User: How can a helical binder cover a long, greasy surface while accommodating the charged side chains along its border? That is the problem posed by this site on the biofilm growth-associated repressor from Alphaproteobacteria.

Target: MTDTAALPIAALQERADSVAARLSLLANAKRLLILCELAKGERSVGALQAAVDLSQSALSQHLARLREADMVATRRVAQTIYYRLGDPETEALMTALYDIFCKEP

Starting minibinder: SVKEKLKRVKKLAEEGGFEEKFEKAVKKLTNFLKAEAKKYKKILEEYEKNGEEIDYEKKLKEFEKELENFKDAVYDFLEERIKKMKKKKKKS

Modelled complex:
Amino acid sequence: MTDTAALPIAALQERADSVAARLSLLANAKRLLILCELAKGERSVGALQAAVDLSQSALSQHLARLREADMVATRRVAQTIYYRLGDPETEALMTALYDIFCKEP
Amino acid sequence: SVKEKLKRVKKLAEEGGFEEKFEKAVKKLTNFLKAEAKKYKKILEEYEKNGEEIDYEKKLKEFEKELENFKDAVYDFLEERIKKMKKKKKKS
């Protein structure tokens, strides 16, 4: 029995917009690189910056957009914030791509 | 175009000996896109069944543009990965 059978129109619109928004966010090579790094596991902002060629402000903007869309999630340990993949379907894709191209020899 | 970029990146992978990895990545991408398209179309069909007035053709066209943009970005990503792998192979 599915939860979608009797959803109100506003909920259906939100779901359609969410699918489209996810793809729009994935349609950027720098964001794909960030997500690929996160496929290795949780990463601090510093570790991500070391792995990608982005200024701190550009990286912060990308992470904010991904976080706002629930594509990444955060965990605070003391004064350090760690990012992880937060969307299962995106995670499955990025893990597969990581295993093929991004995994260390 | 996206088709031309795919052909170029495929040739690059073949020249470097990475054709099998490239084909696996393209297959994973294709399956992901099919799943996303199925989800989106199902939601639009539920809209229509509930009697809601919606510009179905406009929504679908916009979604198809996003799918093409996504493919373009993934092919750029794959190209960069293949070039990096070719450099490592050349060094060894």

Model: The binder lays its second and third helices along that surface. All structures and binding effects here are computed, and would take experiments to confirm. Each variant is compared with the parent, the best design so far, and every mutation is in the binder.

User: What happens with methionine in place of Lys21 and leucine in place of Glu66?

Model: Predicted affinity decreases. In helix 3, Leu66 adds target Ala20 to its Ser24 contact, but in helix 2, Met21 loses target Phe101 and only grazes Ile100. The lost packing may outweigh the gain.

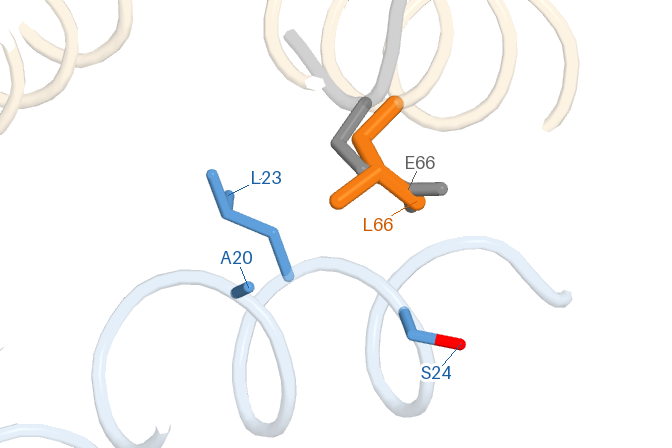
Leucine (orange) in place of Glu66 (gray), with target Ala20, Leu23 and Ser24 (blue). Each close-up shows one of several predicted models, with close polar atoms joined by dashes; the description keeps to bonds found in a majority of the models.

User: And glutamine in place of Lys39, methionine in place of Tyr40, leucine in place of Asp76 and tyrosine in place of Arg81?

Model: Predicted affinity decreases sharply. Gln39 gives up the salt bridge to target Glu89, while the other positions keep their partners. That loss alone hardly explains so large a drop.

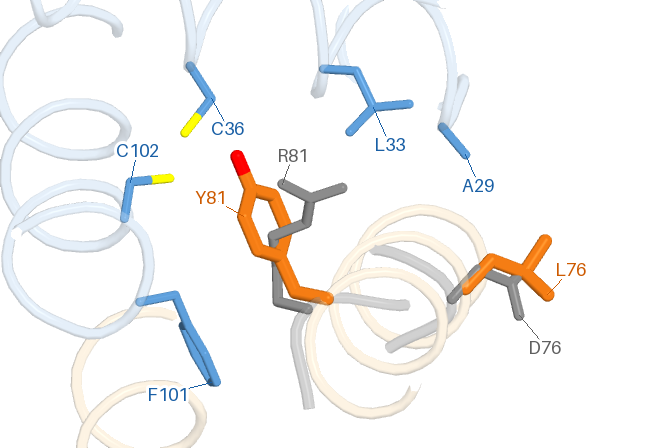
Tyrosine in place of Arg81 and leucine in place of Asp76, near target Ala29, Phe101 and Cys102.

User: What about asparagine in place of Lys39, isoleucine in place of Tyr47, and tryptophan in place of both Asn69 and Phe77?

Model: This variant decreases predicted affinity. Phe77 lies against target Leu32, Leu33, Cys36 and Leu97; tryptophan, perhaps too bulky there, meets only Leu33 and Phe101. Target Ile9 and Glu89 also lose contacts with positions 47 and 39.

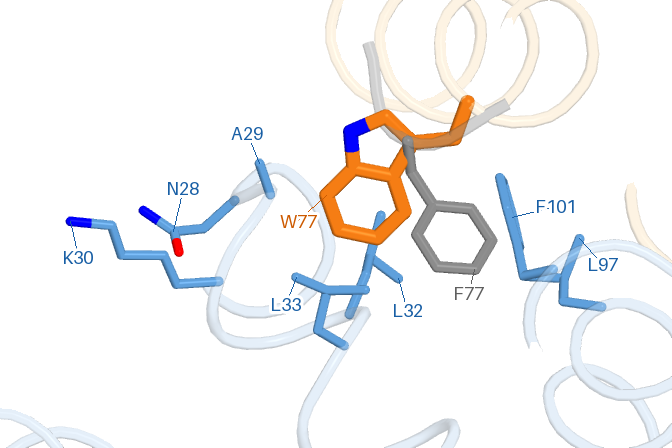
Tryptophan in place of Phe77, near target Leu32, Leu33, Leu97 and Phe101.

User: And leucine in place of Lys21, serine in place of Glu66, valine in place of Phe77 and glutamate in place of Arg81?

Model: Predicted affinity decreases greatly. The binder cannot be placed reliably, so its contacts are unknown. Valine may be too small for the hydrophobic patch under Phe77, though any of the four mutations could contribute.

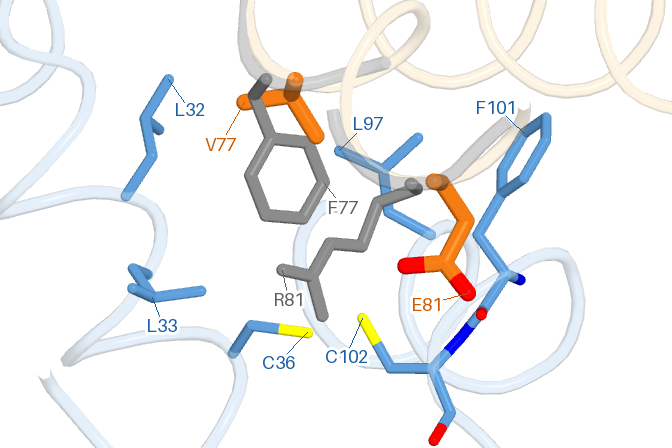
Valine in place of Phe77 and glutamate in place of Arg81, overlaid on the parent's pose near target Leu33 and Phe101.

User: What about glutamine in place of Glu36 and lysine in place of Glu52?

Model: Predicted affinity increases, making this the parent. Glu36 pairs with target Arg22 but sits near the negative Glu89; neutral glutamine trades that salt bridge for a hydrogen bond to Glu89, plausibly relieving repulsion. In the loop, Lys52 keeps the contact with target Ile9 and may also contribute.

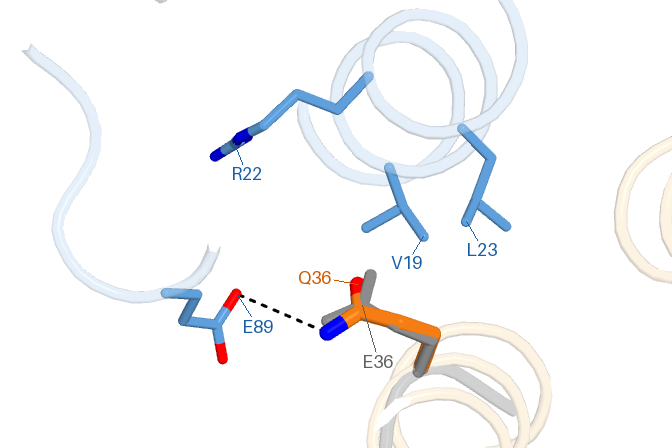
Glutamine in place of Glu36, near target Arg22, Leu23 and Glu89.

User: And methionine in place of Lys24, leucine in place of Phe32, and tyrosine in place of both Leu29 and Glu80?

Model: There is a large decrease in predicted affinity. Position 32 keeps target Leu93 but loses Leu26 and Glu89, and Met24 lets go of target Ile100. Tyr80 gains packing against target Leu33, apparently too little to compensate.

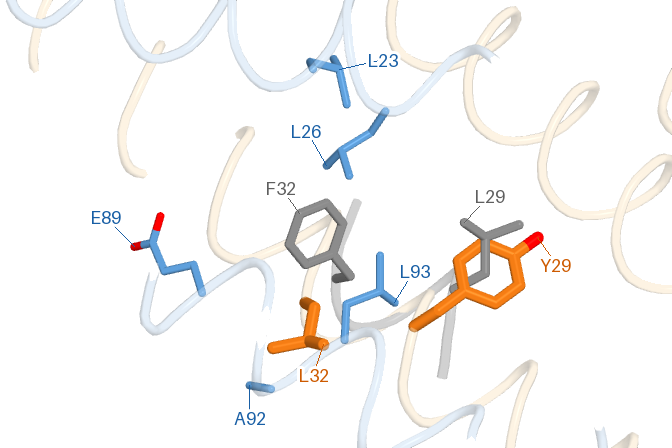
Leucine in place of Phe32 and tyrosine in place of Leu29, near target Leu26, Glu89 and Leu93.

User: How about arginine in place of Lys24 and valine in place of Lys28?

Model: Predicted affinity increases, and both carry forward. Arg24 keeps target Ile100 and adds a salt bridge to Glu104, while Val28 stays against target Ala96. Binder Lys21 gains hydrogen bonds to the target backbone at Ile100, Glu104 and Pro105, suggesting a better anchored target tail.

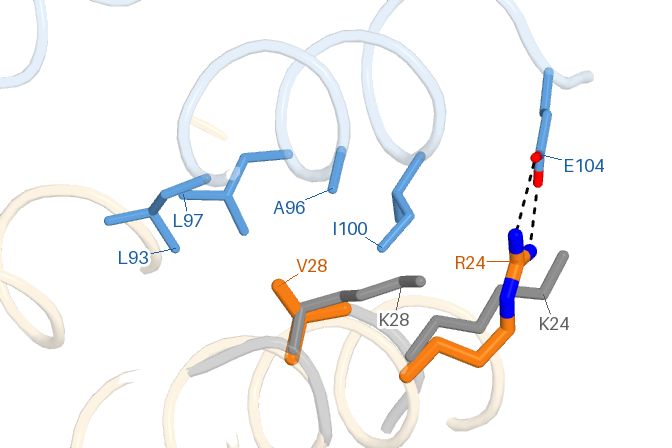
Valine in place of Lys28 and arginine in place of Lys24, near target Ala96, Ile100 and Glu104.

User: And leucine in place of Ile43 with methionine in place of Lys86?

Model: Predicted affinity is about the same, so the parent stays. Leu43 retains target Arg15 and Ala16 but loses Leu12. Position 86 makes no lasting contact either way.

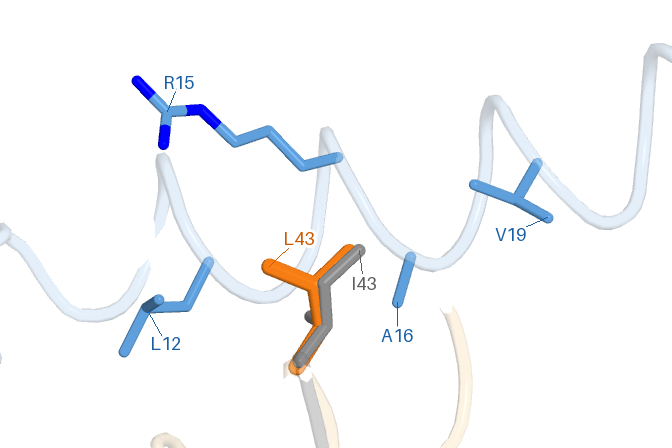
Leucine in place of Ile43, near target Leu12, Arg15 and Ala16.

User: What about valine in place of Leu33, leucine in place of both Ile43 and Met85, and isoleucine in place of Lys86?

Model: Together they increase predicted affinity and become the parent. The contacts do not explain why: Val33 and Ile86 have no stable target partner, Leu85 keeps target Phe101, and Leu43 again loses target Leu12.

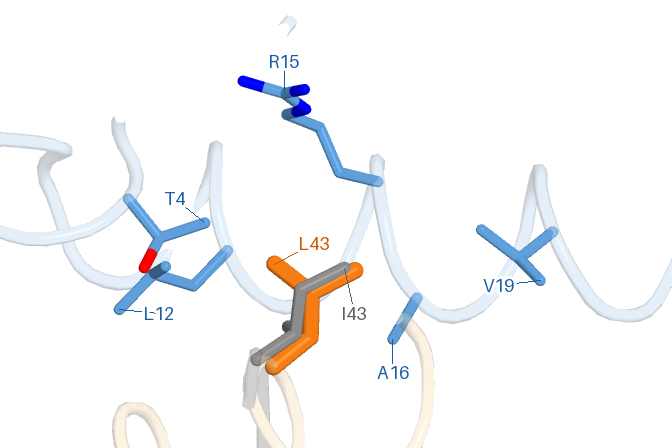
Leucine in place of Ile43, near target Leu12, Arg15, Ala16 and Val19.

User: And leucine in place of Tyr47, methionine in place of Leu78, isoleucine in place of Glu80 and glutamine in place of Arg81?

Model: Predicted affinity increases, and all four are kept. Ile80 settles against target Leu33, which glutamate only brushes, so added hydrophobic cover may help. Leu47 exchanges target Ile9 for Leu12 and touches Gln13 without tyrosine's hydrogen bond. Met78 and Gln81 remain against target Phe101.

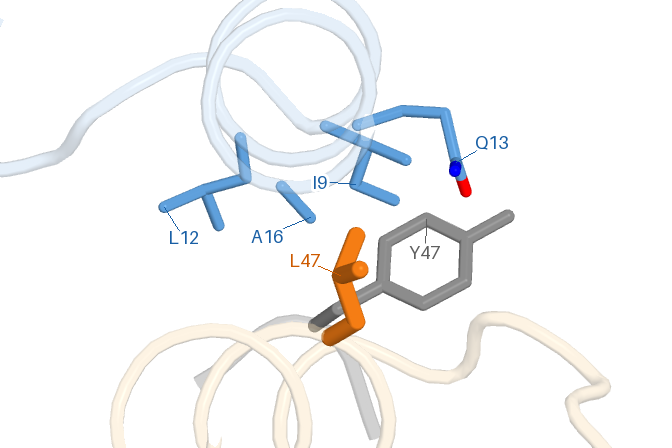
Leucine in place of Tyr47, near target Ile9, Leu12 and Gln13.

User: How about methionine in place of Ala25, leucine in place of Phe32, aspartate in place of Tyr40 and tryptophan in place of Glu46?

Model: Predicted affinity decreases steeply. Although Met25 adds target Leu97 and Ile100, position 32 loses target Leu26. Asp40 largely abandons target Ala16 and Val19, a nonpolar surface that probably suits a short, charged side chain poorly.

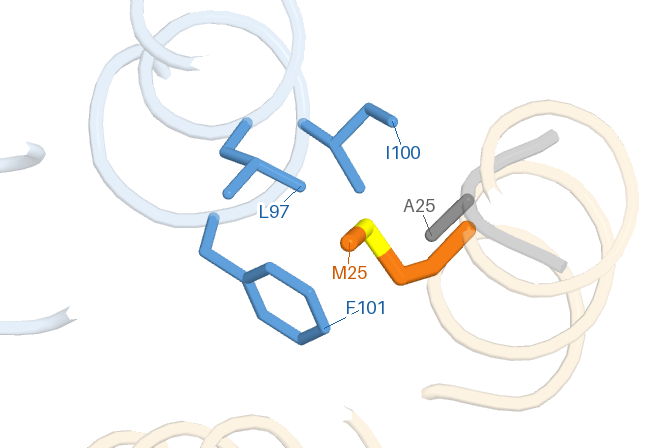
Methionine in place of Ala25, near target Leu97, Ile100 and Phe101.

User: And lysine in place of Arg24, Val28 and Asn50, with leucine in place of Met78?

Model: Predicted affinity barely moves, and none is kept. Lys24 preserves the salt bridge to target Glu104. Lys50 adds hydrogen bonds to the target backbone at Ala5 and Leu7, but contacts with target Ser24 and Leu93 are lost elsewhere.

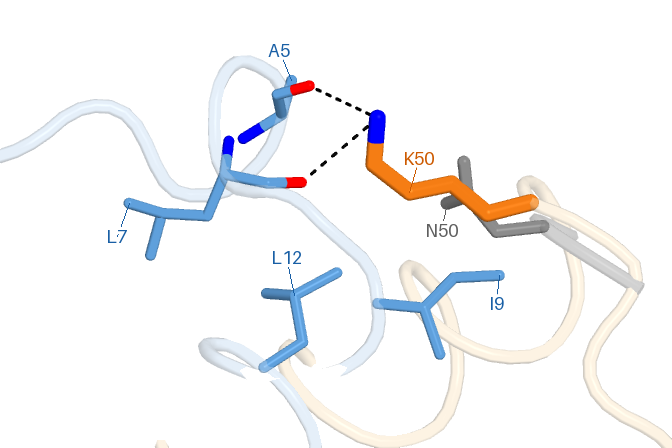
Lysine in place of Asn50, near target Ala5, Leu7, Ile9 and Leu12.

User: What about glycine in place of Arg24, asparagine in place of Val28, alanine in place of Gln36 and methionine in place of Gln81?

Model: The result is a decrease in predicted affinity. Gly24 loses target Ile100 and Glu104, and Ala36 cannot hydrogen bond to target Glu89. These losses seem to outweigh a new bond from Asn28 to the backbone of target Ala96; glycine may also loosen the helix.

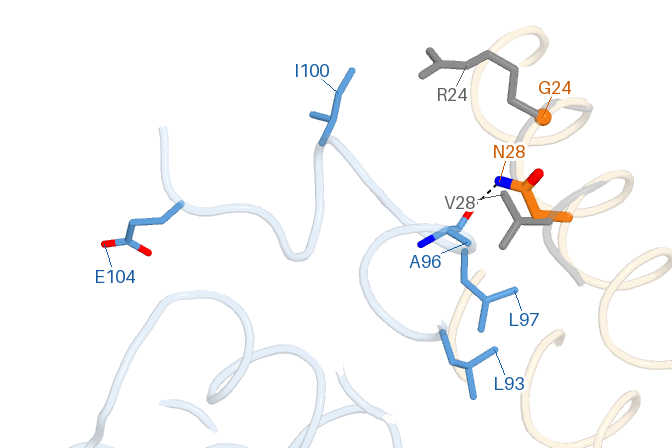
Asparagine in place of Val28 and glycine in place of Arg24, near target Ala96, Ile100 and Glu104.

User: And isoleucine in place of Asn69 with glutamine in place of Ala73?

Model: Predicted affinity holds level, so the parent stands. Ile69 rests more fully on target Ala27, and Gln73 adds a hydrogen bond to the backbone of target Ala29, without evident benefit.

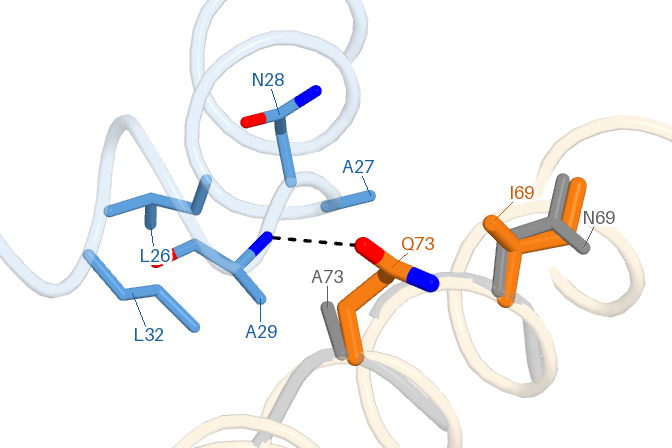
Glutamine in place of Ala73 and isoleucine in place of Asn69, near target Ala27, Asn28 and Ala29.

User: How about glutamate in place of both Lys39 and Ile80, alanine in place of Leu47 and lysine in place of Gln81?

Model: Predicted affinity changes little, and the parent stays. Glu39 pairs with target Arg15 but faces the like charge of Glu89, lysine's former partner, so the effects may cancel. Ala47 loses target Gln13, Glu80 keeps target Leu33, and Lys81 adds target Cys102.

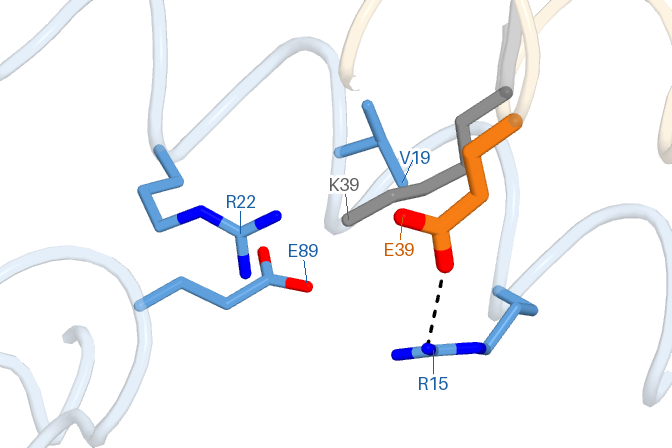
Glutamate in place of Lys39, near target Arg15, Arg22 and Glu89.

User: And glutamate in place of Lys39 with leucine in place of Glu66?

Model: Predicted affinity is essentially unchanged, and neither is kept. Glu39 makes the same exchange of charged partners, while Leu66 adds target Ala20 to Leu23 and Ser24.

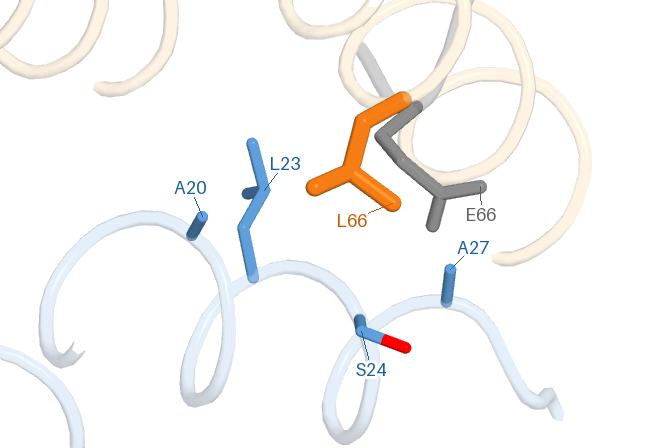
Leucine in place of Glu66, near target Ala20, Leu23 and Ser24.

User: What about lysine in place of Arg24, methionine in place of Leu47, aspartate in place of Asn69 and arginine in place of Gln81?

Model: With predicted affinity about equal, the parent remains. Met47 covers target Leu12 and Gln13 as leucine does. Lys24 keeps target Ile100 but loses Glu104, while binder Lys52 gains a hydrogen bond to target Gln13.

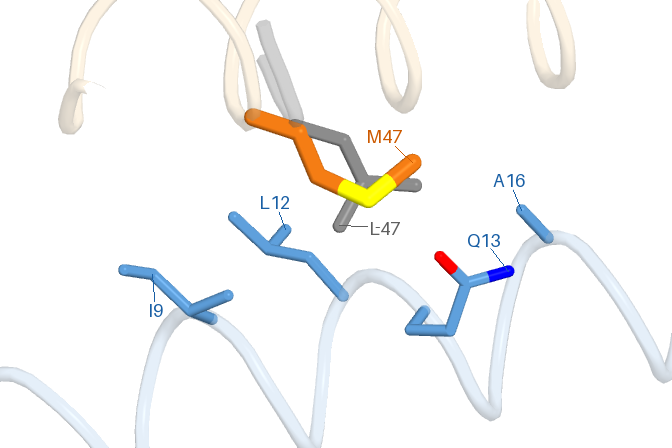
Methionine in place of Leu47, near target Leu12 and Gln13.

User: And methionine in place of Lys21, isoleucine in place of Phe32, tryptophan in place of Gln36 and aspartate in place of Leu43?

Model: Predicted affinity decreases. Ile32 loses target Leu26 and scarcely reaches Leu93, while Met21 and Trp36 trade hydrogen bonds for packing. Asp43 forms a salt bridge with target Arg15, apparently not enough to offset the losses.

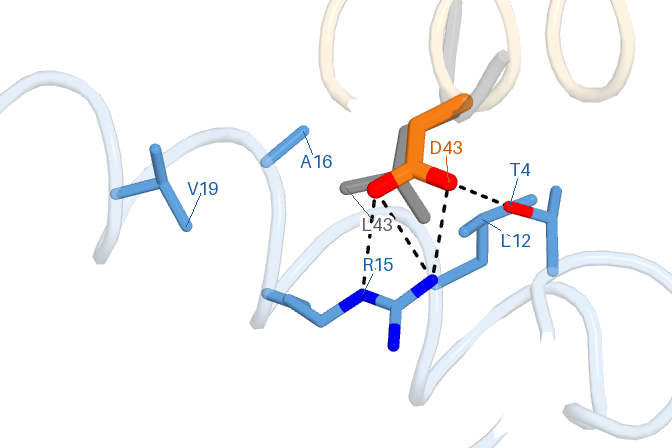
Aspartate in place of Leu43, near target Thr4, Leu12 and Arg15.

User: How about isoleucine in place of Lys21 and tyrosine in place of Arg24?

Model: Predicted affinity stays similar, and neither is adopted. The backbone hydrogen bonds and the salt bridge to target Glu104 disappear, but both residues cover target Ile100, and Ile21 adds target Phe101. Packing may substitute for polar contacts here.

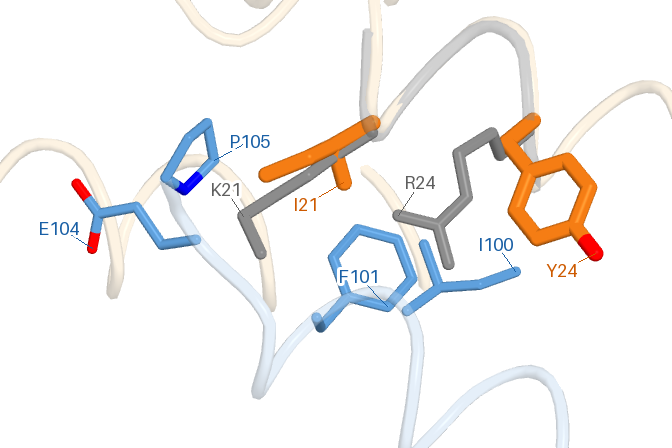
Isoleucine in place of Lys21 and tyrosine in place of Arg24, near target Ile100, Phe101 and Glu104.

User: Which design is best overall, and what does this target want?

Model: The current parent, whose predicted affinity is far above the starting design's: SVKEKLKRVKKLAEEGGFEEKFERAVKVLTNFVKAQAKKYKKLLEELEKNGKEIDYEKKLKEFEKELENFKDAVYDFMEIQIKKLIKKKKKS

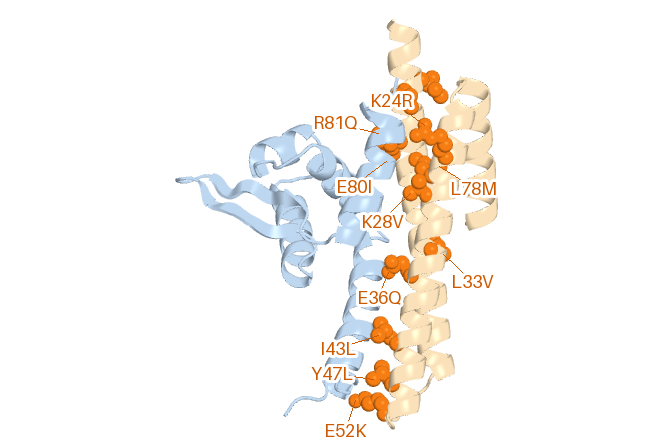
The final complex, with the target pale blue, the binder pale orange and mutated side chains as orange spheres.

The predictions favor an aromatic core on the binder: Phe32 against target Leu26 and Leu93, Tyr40 against target Ala16 and Val19, and Phe77 among target Leu32, Leu33, Cys36 and Leu97. Every variant replacing one of these fares worse, though always alongside other mutations. Binder Phe63 and Phe70, never varied, cover target Leu23.

Around that core, they favor neutral, hydrogen-bonding glutamine at binder position 36 beside target Glu89, a long side chain at 24 reaching target Ile100, and packing from 25, 78, 81 and 82 around target Phe101. Binder position 39 can tolerate either charge, and 47 accepts several nonpolar sizes. The predictions argue against shrinking the core aromatics, enlarging Phe77, stripping the side chains from 24 and 36, or placing aspartate at 40 or 43.